The target is a bacterial cupin.

Target sequence: MQPLDDTERLVVNHKDGRYEPFALDGKEEAGQTVLQLDDAMPLGTGFHIYRMAPGAVTTAHEHPTGEHFYVIDGDLQDHDGYEYKAGDLVYLKPGSVHNSTTREGCTLVVFLEAAENTL

Starting minibinder: GVDDKLEALKDRTQELMKKYQPSPEAMEYAVYFKRKKDAVKDASDEEKEEVYEELLEAFEELEEEEEEEYRRRRRRRRRR

Modelled complex:
């Protein structure tokens, strides 16, 4: 029998994991926290859970390798007025730019190959 | 230096976008800003200063437009 050991299986649960403050360019993003899956990757890259407190606004940014995300819960609106809702599975293609806000807060699964670039 | 002024204007743009979200117009400016700044990354300070002045003028126009629209939205909401 060849069981997976603790170094081969990484698991987090969005309901009970340890969220860390998120920062870009040395500045903390107010009301934004990350539950990192793989600690060997920079915070906010690879698969991670992203949480936004009510009223939080992301700094405008570019995703050079694109962004995949799934809205677990809450509301999210982009700079152009597009409103995401819980259950949406989203792909923003490489080179996409946006900033986003939430009214009531939200929790997302996010995948990024590379860190975002601020505008 | 001019590089410090460009970084300060970038910071002002980020704060403007957080205040007036949603704004497709502010996003267009931010993309334009990045493109112009990147284009003069290795240029002389004189060339960078010309770009800075252009970007500052456009920023100030954007800021006035966004503040006017922001005030109009708040007046409309109060009347409902």
């Amino acid at each position: 029998m060849q069981p997976l050991d603790d170094t081969e299986r990484l698991v987090v649960n969005h309901k009970d994991g340890r969220y860390e403050p998120f920062a870009l360019d040395g500045k903390e993003e107010a009301g934004q926290t990350v539950l990192q899956l793989d600690d060997a990757m920079p915070l906010g890259t690879g698969f991670h859970i992203y949480r936004m407190a009510p009223g939080a606004v992301t700094t405008a940014h570019e995703h050079p390798t694109g962004e995949h995300f799934y809205v677990i819960d809450g509301d999210l609106q982009d700079h152009d007025g597009y409103e995401y809702k819980a259950g949406d599975l989203v792909y923003l293609k490489p080179g996409s730019v946006h900033n986003s806000t939430t009214r009531e807060g939200c929790t997302l699964v996010v995948f990024l190959e590379a860190a975002e670039n601020t505008l | 230096g001019v590089d410090d002024k460009l970084e300060a204007l970038k910071d002002r743009t980020q704060e403007l976008m957080k205040k007036y979200q949603p704004s497709p117009e502010a996003m267009e400016y931010a993309v334009y800003f990045k493109r112009k700044k990147d284009a003069v990354k290795d240029a002389s300070d004189e060339e960078k200063e010309e770009v800075y002045e252009e970007l500052l003028e456009a920023f100030e126009e954007l800021e006035e437009e966004e503040e006017e629209e922001y005030r109009r939205r708040r007046r409309r909401r109060r009347r409902r």

All structures here are predictions, and every binding outcome is computed from them rather than measured.

## Variant 1: positions 21 and 24

The binder's first loop takes histidine in place of Gln21 and threonine in place of Pro24. Gln21 hydrogen-bonds to the backbone of target Asp78 and Asn99 and rests against Thr101, while Pro24 only grazes target His79 and Asp80.

For this variant, predicted binding deteriorates sharply. No reliable bound structure emerges, so neither edit can be singled out, and the starting design remains the running best.

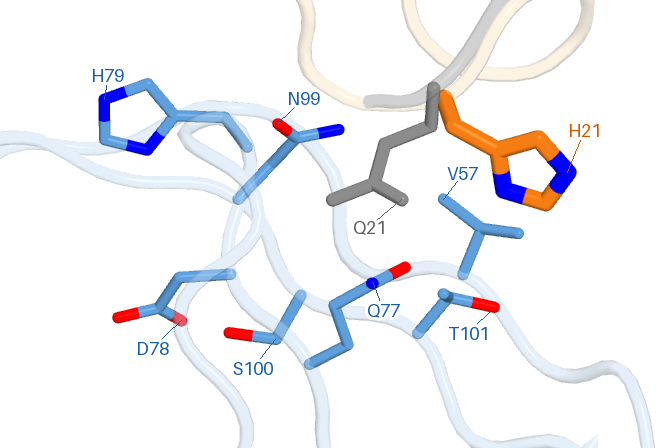
Histidine in place of Gln21, laid onto the earlier pose near target Asp78, Asn99 and Thr101, with the old side chain gray, the new one orange and target residues blue. Only one of the repeated predictions is pictured each time, with dashes for its possible hydrogen bonds; the discussion ignores those that don't recur across predictions.

## Variant 2: positions 10 and 24

This variant has glutamine in place of Lys10 and histidine in place of Pro24. Lys10, in the binder's first helix, hydrogen-bonds to target Thr118 and lies against it and Leu119.

Predicted affinity comes out far behind the running best, and the binder's placement is uncertain. Glutamine gives up lysine's charge and reach, histidine gives up proline's rigidity, and either loss could matter.

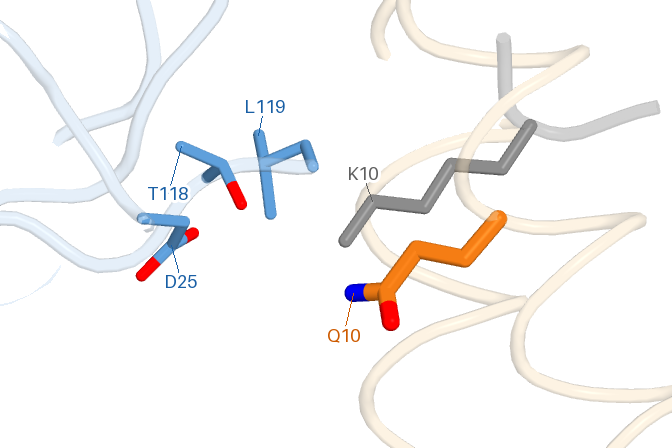
Glutamine in place of Lys10, with target Asp25, Thr118 and Leu119.

## Variant 3: positions 21 and 67

Histidine in place of Gln21, the residue bonded to the backbone of target Asp78 and Asn99, now comes with lysine in place of Glu67. Glu67 sits in the binder's third helix and has no lasting target contact.

Relative to the running best, the variant is predicted to bind better, and both edits are carried forward. His21 lies against target Gln77, Asp78, His79, Asn99, Ser100 and Thr101, and hydrogen-bonds to the backbone of His79 and Asn99. Binder Gln14 also gains a hold on target Ala60, and binder Pro22 reaches Gly81.

Lys67 makes no steady contact, so histidine is the likelier cause, though it is not tested alone. Its flat ring probably covers these strands well while still offering hydrogen bonds. This also casts suspicion on Thr24 in variant 1.

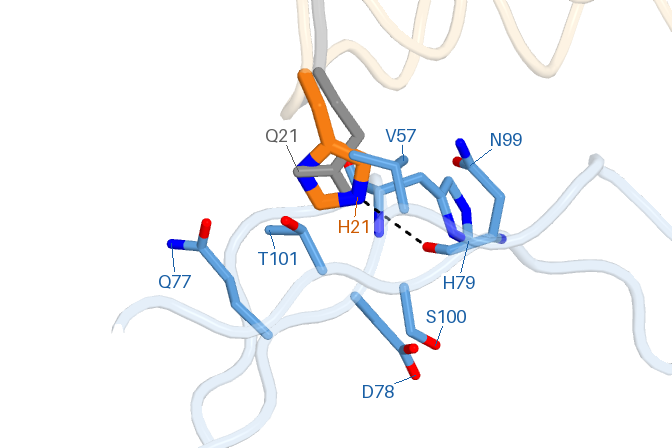
Histidine in place of Gln21, among target Gln77, Asp78, His79, Asn99, Ser100 and Thr101.

## Variant 4: positions 30 and 31

The binder's second helix takes glutamate in place of Ala30, which touches target Leu119, and threonine in place of Val31, which touches target Val97.

Modelled binding falls off steeply, leaving no dependable pose. Both edits put polar groups against hydrophobic side chains, where the cost of shedding water probably goes unrepaid.

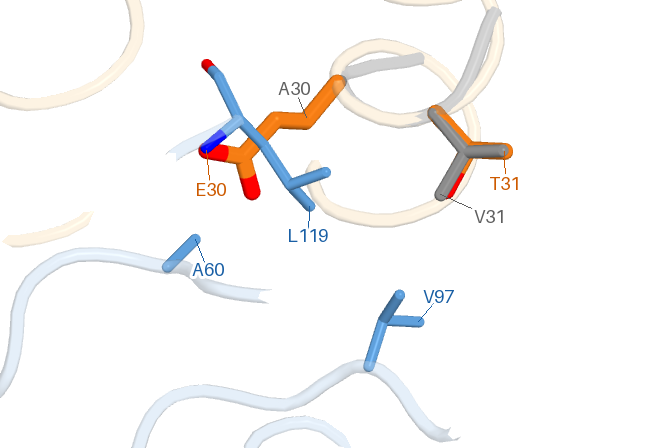
Glutamate in place of Ala30 and threonine in place of Val31, laid onto the earlier pose near target Val97 and Leu119.

## Variant 5: positions 27 and 31

The edits are alanine in place of Met27 and asparagine in place of Val31. Met27, in the second helix, fits against target His79, Val97 and His98, and Val31 shares Val97.

The variant's computed affinity trails the running best by a wide margin, with no convincing complex. One side chain shrinks and the other turns polar, which plausibly strips the nonpolar cover from target Val97.

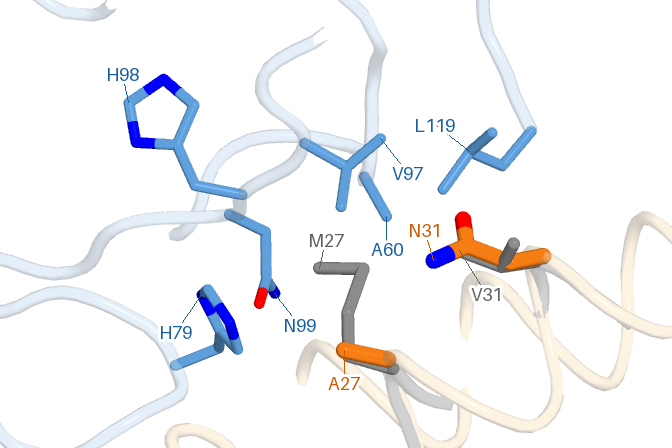
Alanine in place of Met27 and asparagine in place of Val31, laid onto the earlier pose near target His79, Val97 and His98.

## Variant 6: positions 24 and 27

Here the binder has alanine in place of Pro24, at the edge of target His79 and Asp80, and isoleucine in place of Met27, which meets His79, Val97 and His98.

Relative to the running best, it is predicted to bind far worse and cannot be placed reliably. Isoleucine is hydrophobic but branches near the backbone, so it may lack methionine's reach. Alanine may also loosen the loop.

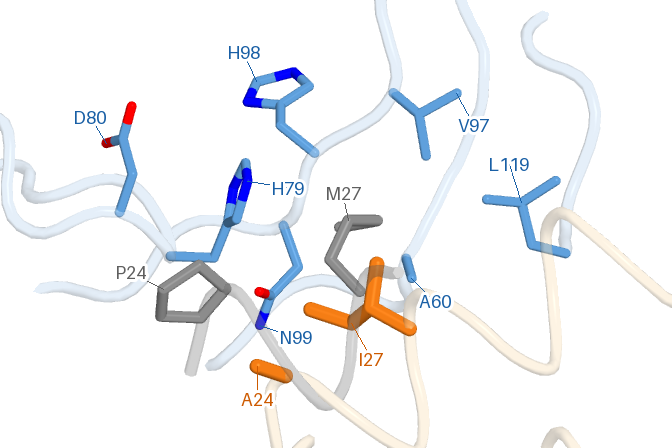
Alanine in place of Pro24 and isoleucine in place of Met27, with target His79, Asp80, Val97 and His98.

## Variant 7: positions 27 and 30

This variant puts phenylalanine in place of Met27, beside target His79, Val97 and His98, and glycine in place of Ala30, beside target Leu119.

Predicted binding deteriorates greatly, and no trustworthy pose results. A rigid ring may not fit where methionine bends, while glycine removes a contacting methyl group and tends to destabilize helices.

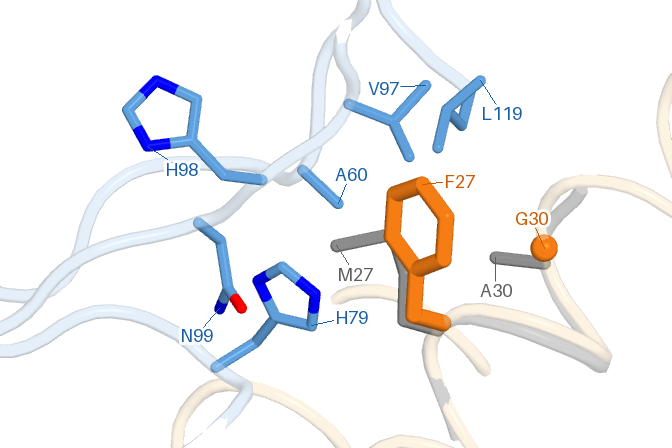
Phenylalanine in place of Met27 and glycine in place of Ala30, laid onto the earlier pose near target His79, Val97 and Leu119.

## Variant 8: positions 21 and 22

The loop takes threonine in place of His21 and leucine in place of Pro22. His21 spans target residues 77 to 79 and 99 to 101, and Pro22 touches target His79 and Gly81.

Set against the running best, predicted affinity comes out far behind. Thr21 touches only target Val57, and the histidine's hydrogen bonds are gone. Leu22 meets Gln77 and His79, and binder Lys18 gains a salt bridge to target Glu29, but these do not compensate. Threonine is probably too short for this site, although losing the proline may contribute.

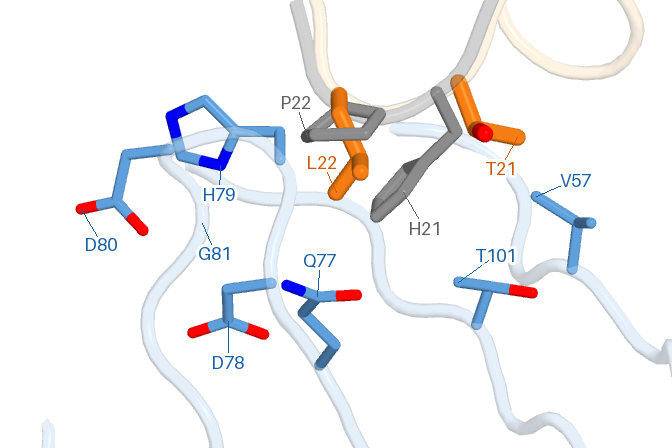
Threonine in place of His21 and leucine in place of Pro22, with target Val57, Gln77, His79 and Gly81.

## Variant 9: positions 14 and 24

The edits are asparagine in place of Gln14 and tyrosine in place of the lightly contacting Pro24. From the first helix, Gln14 lies against target Thr59 and Ala60 and hydrogen-bonds to the backbone of Ala60 and Leu119.

This variant is expected to bind much worse than the running best, and its position is unresolved. The shorter amide may no longer bridge those two parts of the target, though another change to Pro24 could equally be responsible.

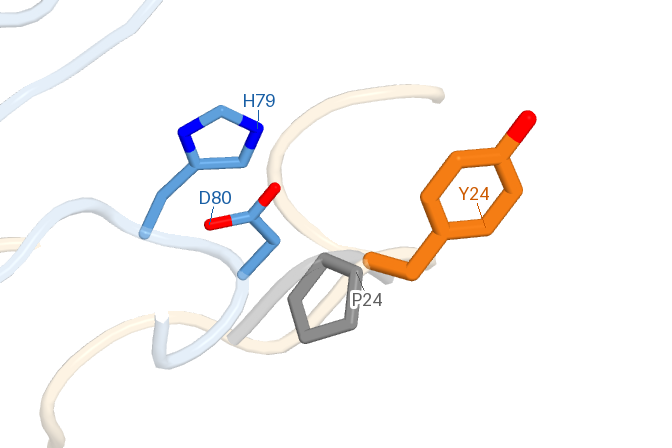
Tyrosine in place of Pro24, laid onto the earlier pose near target His79 and Asp80.

## Variant 10: positions 10 and 27

The binder takes methionine in place of Lys10 and leucine in place of Met27. In the running best, Lys10 forms a salt bridge with target Asp25 alongside its contacts with Thr118 and Leu119. Met27 meets target His79, Val97 and His98.

Modelled binding drops heavily, with no credible pose. Methionine cannot form the salt bridge, and leucine's forked end may fit poorly where an unbranched chain lay.

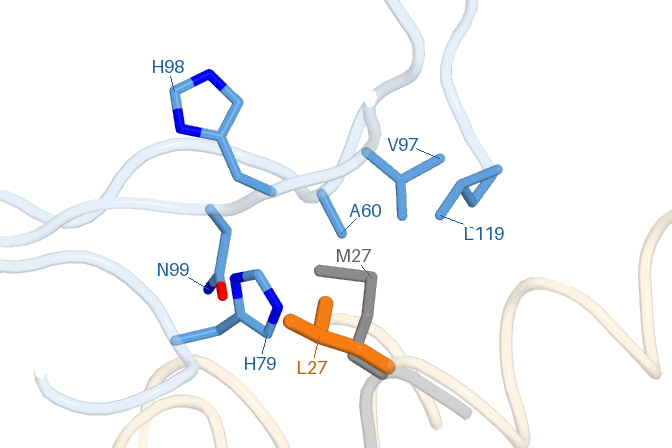
Leucine in place of Met27, laid onto the earlier pose near target His79, Val97 and His98.

## Variant 11: positions 17 and 23

This variant has leucine in place of Met17 and histidine in place of Ser23. Met17, in the first helix, touches target Ala60. Ser23, in the loop, shares a backbone-to-backbone hydrogen bond with target His79.

Its predicted affinity comes out ahead, and it becomes the running best with both edits. His23 keeps the backbone bond, rests against His79 and adds a hydrogen bond to target Asn99. Leu17 leaves Ala60 but bonds to Asn99 through its backbone. Binder Met27 now reaches Ala60, while Pro22 loses His79.

Histidine's longer, polar side chain probably helps tie His79 and Asn99 together, but the share due to each edit is unknown.

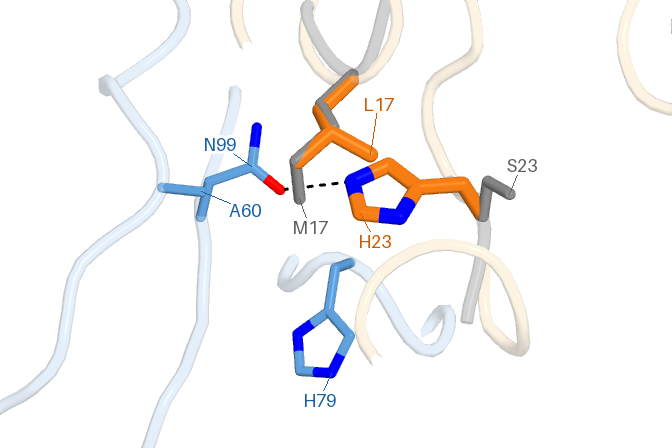
Leucine in place of Met17 and histidine in place of Ser23, with target Ala60, His79 and Asn99.

## Variant 12: positions 24 and 27

The edits are threonine in place of Pro24, which now rests on target Asp80, and valine in place of Met27, which spans target Ala60, His79, Val97 and His98.

Relative to the running best, the variant is predicted to bind far worse. Thr24 keeps Asp80, but Val27 reaches only His79 and Val97. Binder Val31 gains target Leu119, while Lys10 loses its hydrogen bond to Thr118 and His21 lies less closely against Asn99. Valine seems too short to fill the site, and Thr24 may add to the cost.

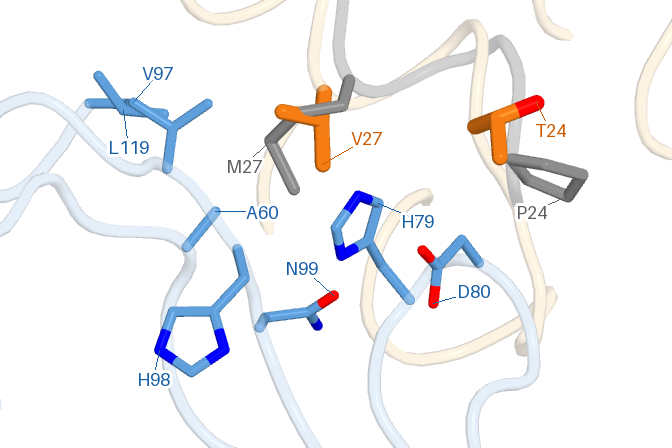
Threonine in place of Pro24 and valine in place of Met27, with target Ala60, His79, Asp80, Val97 and His98.

## Variant 13: positions 23 and 24

The loop takes serine in place of His23, which engages target His79 and Asn99, and threonine in place of Pro24, next to target Asp80.

Predicted binding deteriorates, though less severely than in variant 12. Ser23 retains only the backbone bond to His79, and Thr24 still touches Asp80. Binder Leu17 loses its bond to Asn99, while Pro22 picks up His79 and Met27 picks up Asn99. The lost hydrogen bonds to Asn99 are a plausible cause, as is the missing proline.

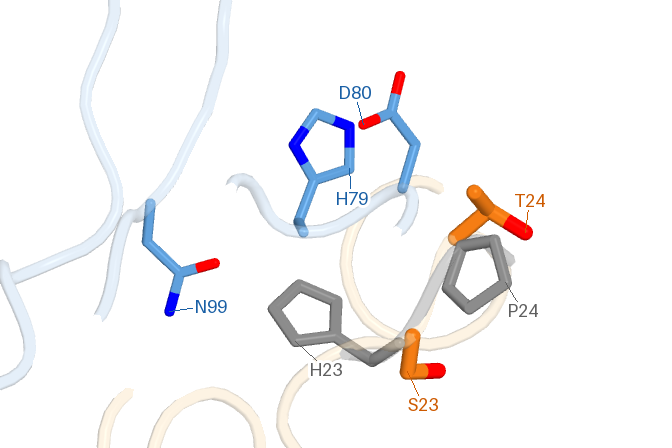
Serine in place of His23 and threonine in place of Pro24, with target His79, Asp80 and Asn99.

## Variant 14: positions 23 and 27

Serine in place of His23 is paired with valine in place of Met27. Both old residues touch target His79, with His23 also bonding to Asn99 and Met27 extending to Ala60, Val97 and His98.

Computed affinity lands far behind the running best. Ser23 keeps just its backbone bond, and Val27 touches only His79. Two shortened side chains probably leave this patch underfilled.

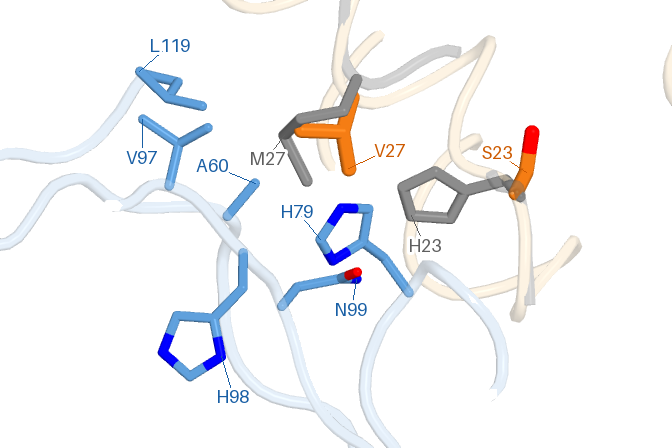
Serine in place of His23 and valine in place of Met27, with target Ala60, His79, Val97, His98 and Asn99.

## Variant 15: positions 24 and 25

This variant has threonine in place of Pro24, beside target Asp80, and leucine in place of Glu25, which begins the second helix and has no lasting target contact.

It is predicted to bind far worse than the running best. Thr24 still meets Asp80 and Leu25 makes no steady contact, so the contacts do not explain the drop. Proline and glutamate both suit the start of a helix, and replacing them may unsettle the binder's own shape.

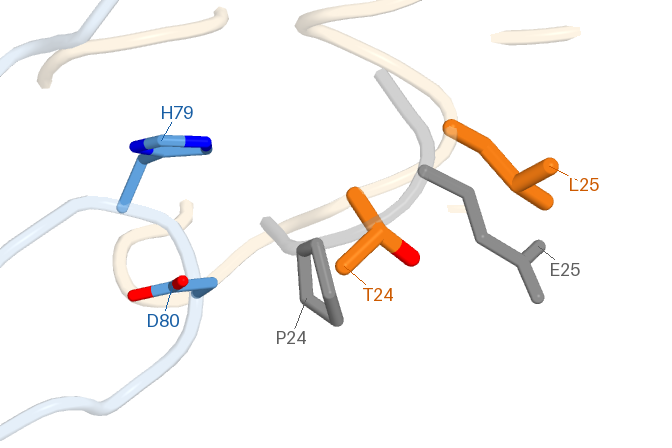
Threonine in place of Pro24 and leucine in place of Glu25, with target His79 and Asp80.

## Variant 16: positions 10 and 23

The binder takes histidine in place of Lys10, which holds target Asp25, Thr118 and Leu119, and serine in place of His23, which holds target His79 and Asn99.

Modelled binding weakens greatly. His10 bonds to the backbone of Leu119 but loses the salt bridge and the bond to Thr118, and Ser23 keeps only its backbone bond. Binder Val31 leaves target Val97, while Pro22 gains Gln77 and His79 and Met27 gains Asn99. Shorter and mostly uncharged, histidine is probably a poor partner for Asp25, although the serine may share the blame.

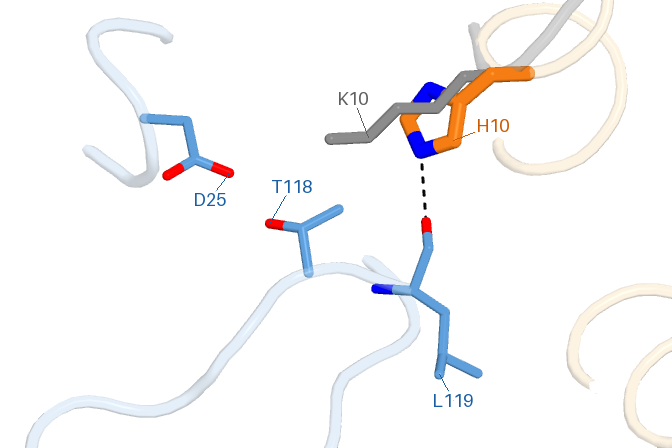
Histidine in place of Lys10, with target Asp25, Thr118 and Leu119.

## Variant 17: positions 23 and 34

Serine in place of His23, the partner of target His79 and Asn99, comes with histidine in place of Lys34, which lies along target Leu119 from the second helix.

Predicted affinity falls well short of the running best, with no reliable pose. Other Ser23 variants keep a pose, which hints that lysine's long, flexible chain suits Leu119 better than a ring does.

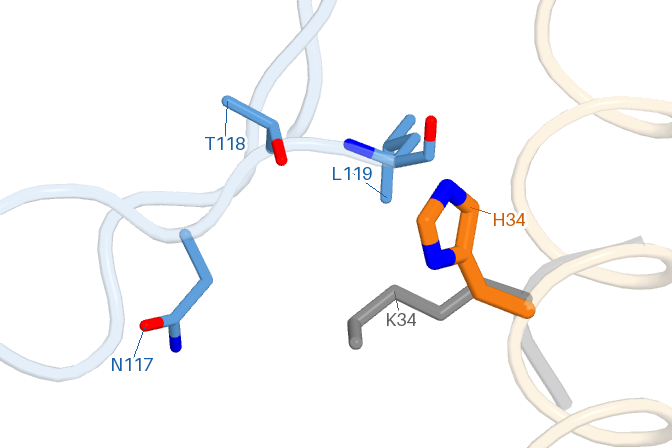
Histidine in place of Lys34, laid onto the earlier pose near target Asn117, Thr118 and Leu119.

## The overall best

Variant 11 is the overall best, with a confidently modelled interface and far better predicted binding than the start. It carries leucine in place of Met17, histidine in place of Gln21 and of Ser23, and lysine in place of Glu67.

Final sequence: GVDDKLEALKDRTQELLKKYHPHPEAMEYAVYFKRKKDAVKDASDEEKEEVYEELLEAFEELEEEEKEEYRRRRRRRRRR

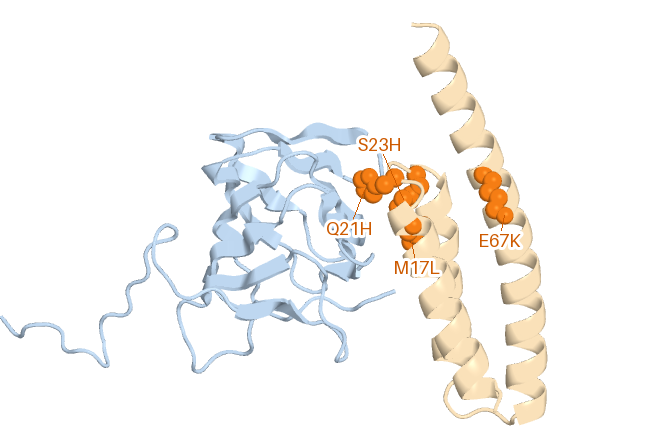
The whole final complex, with the target pale blue, the binder pale orange and side chains that differ from the start as orange spheres.

## What this target wants

The predictions favor histidines at binder positions 21 and 23, where rings can both lie against and hydrogen-bond to the surface around target His79 and Asn99. Leu17 accompanies them with a backbone bond to Asn99. Beside this polar patch, they favor long, unbranched Met27 across target Ala60, His79, Val97 and His98, nonpolar Val31 on Val97, and Ala30 and Lys34 on Leu119.

In the first helix, the favored design pairs positively charged Lys10 with target Asp25, and Gln14 reaches the backbone of Ala60 and Leu119. Binder Asp11 forms a salt bridge with target Lys27, and binder Lys18 holds Val57 and Thr59, though neither is varied.

The predictions argue against shortening the histidines, putting small, branched or aromatic residues at 27, making 30 or 31 polar, and removing the charge at 10. They also favor keeping Pro24, since every variant that replaces it fares worse despite its modest contact. All edits come in pairs, so these preferences are inferences, best supported where a pattern repeats, as at positions 24 and 27.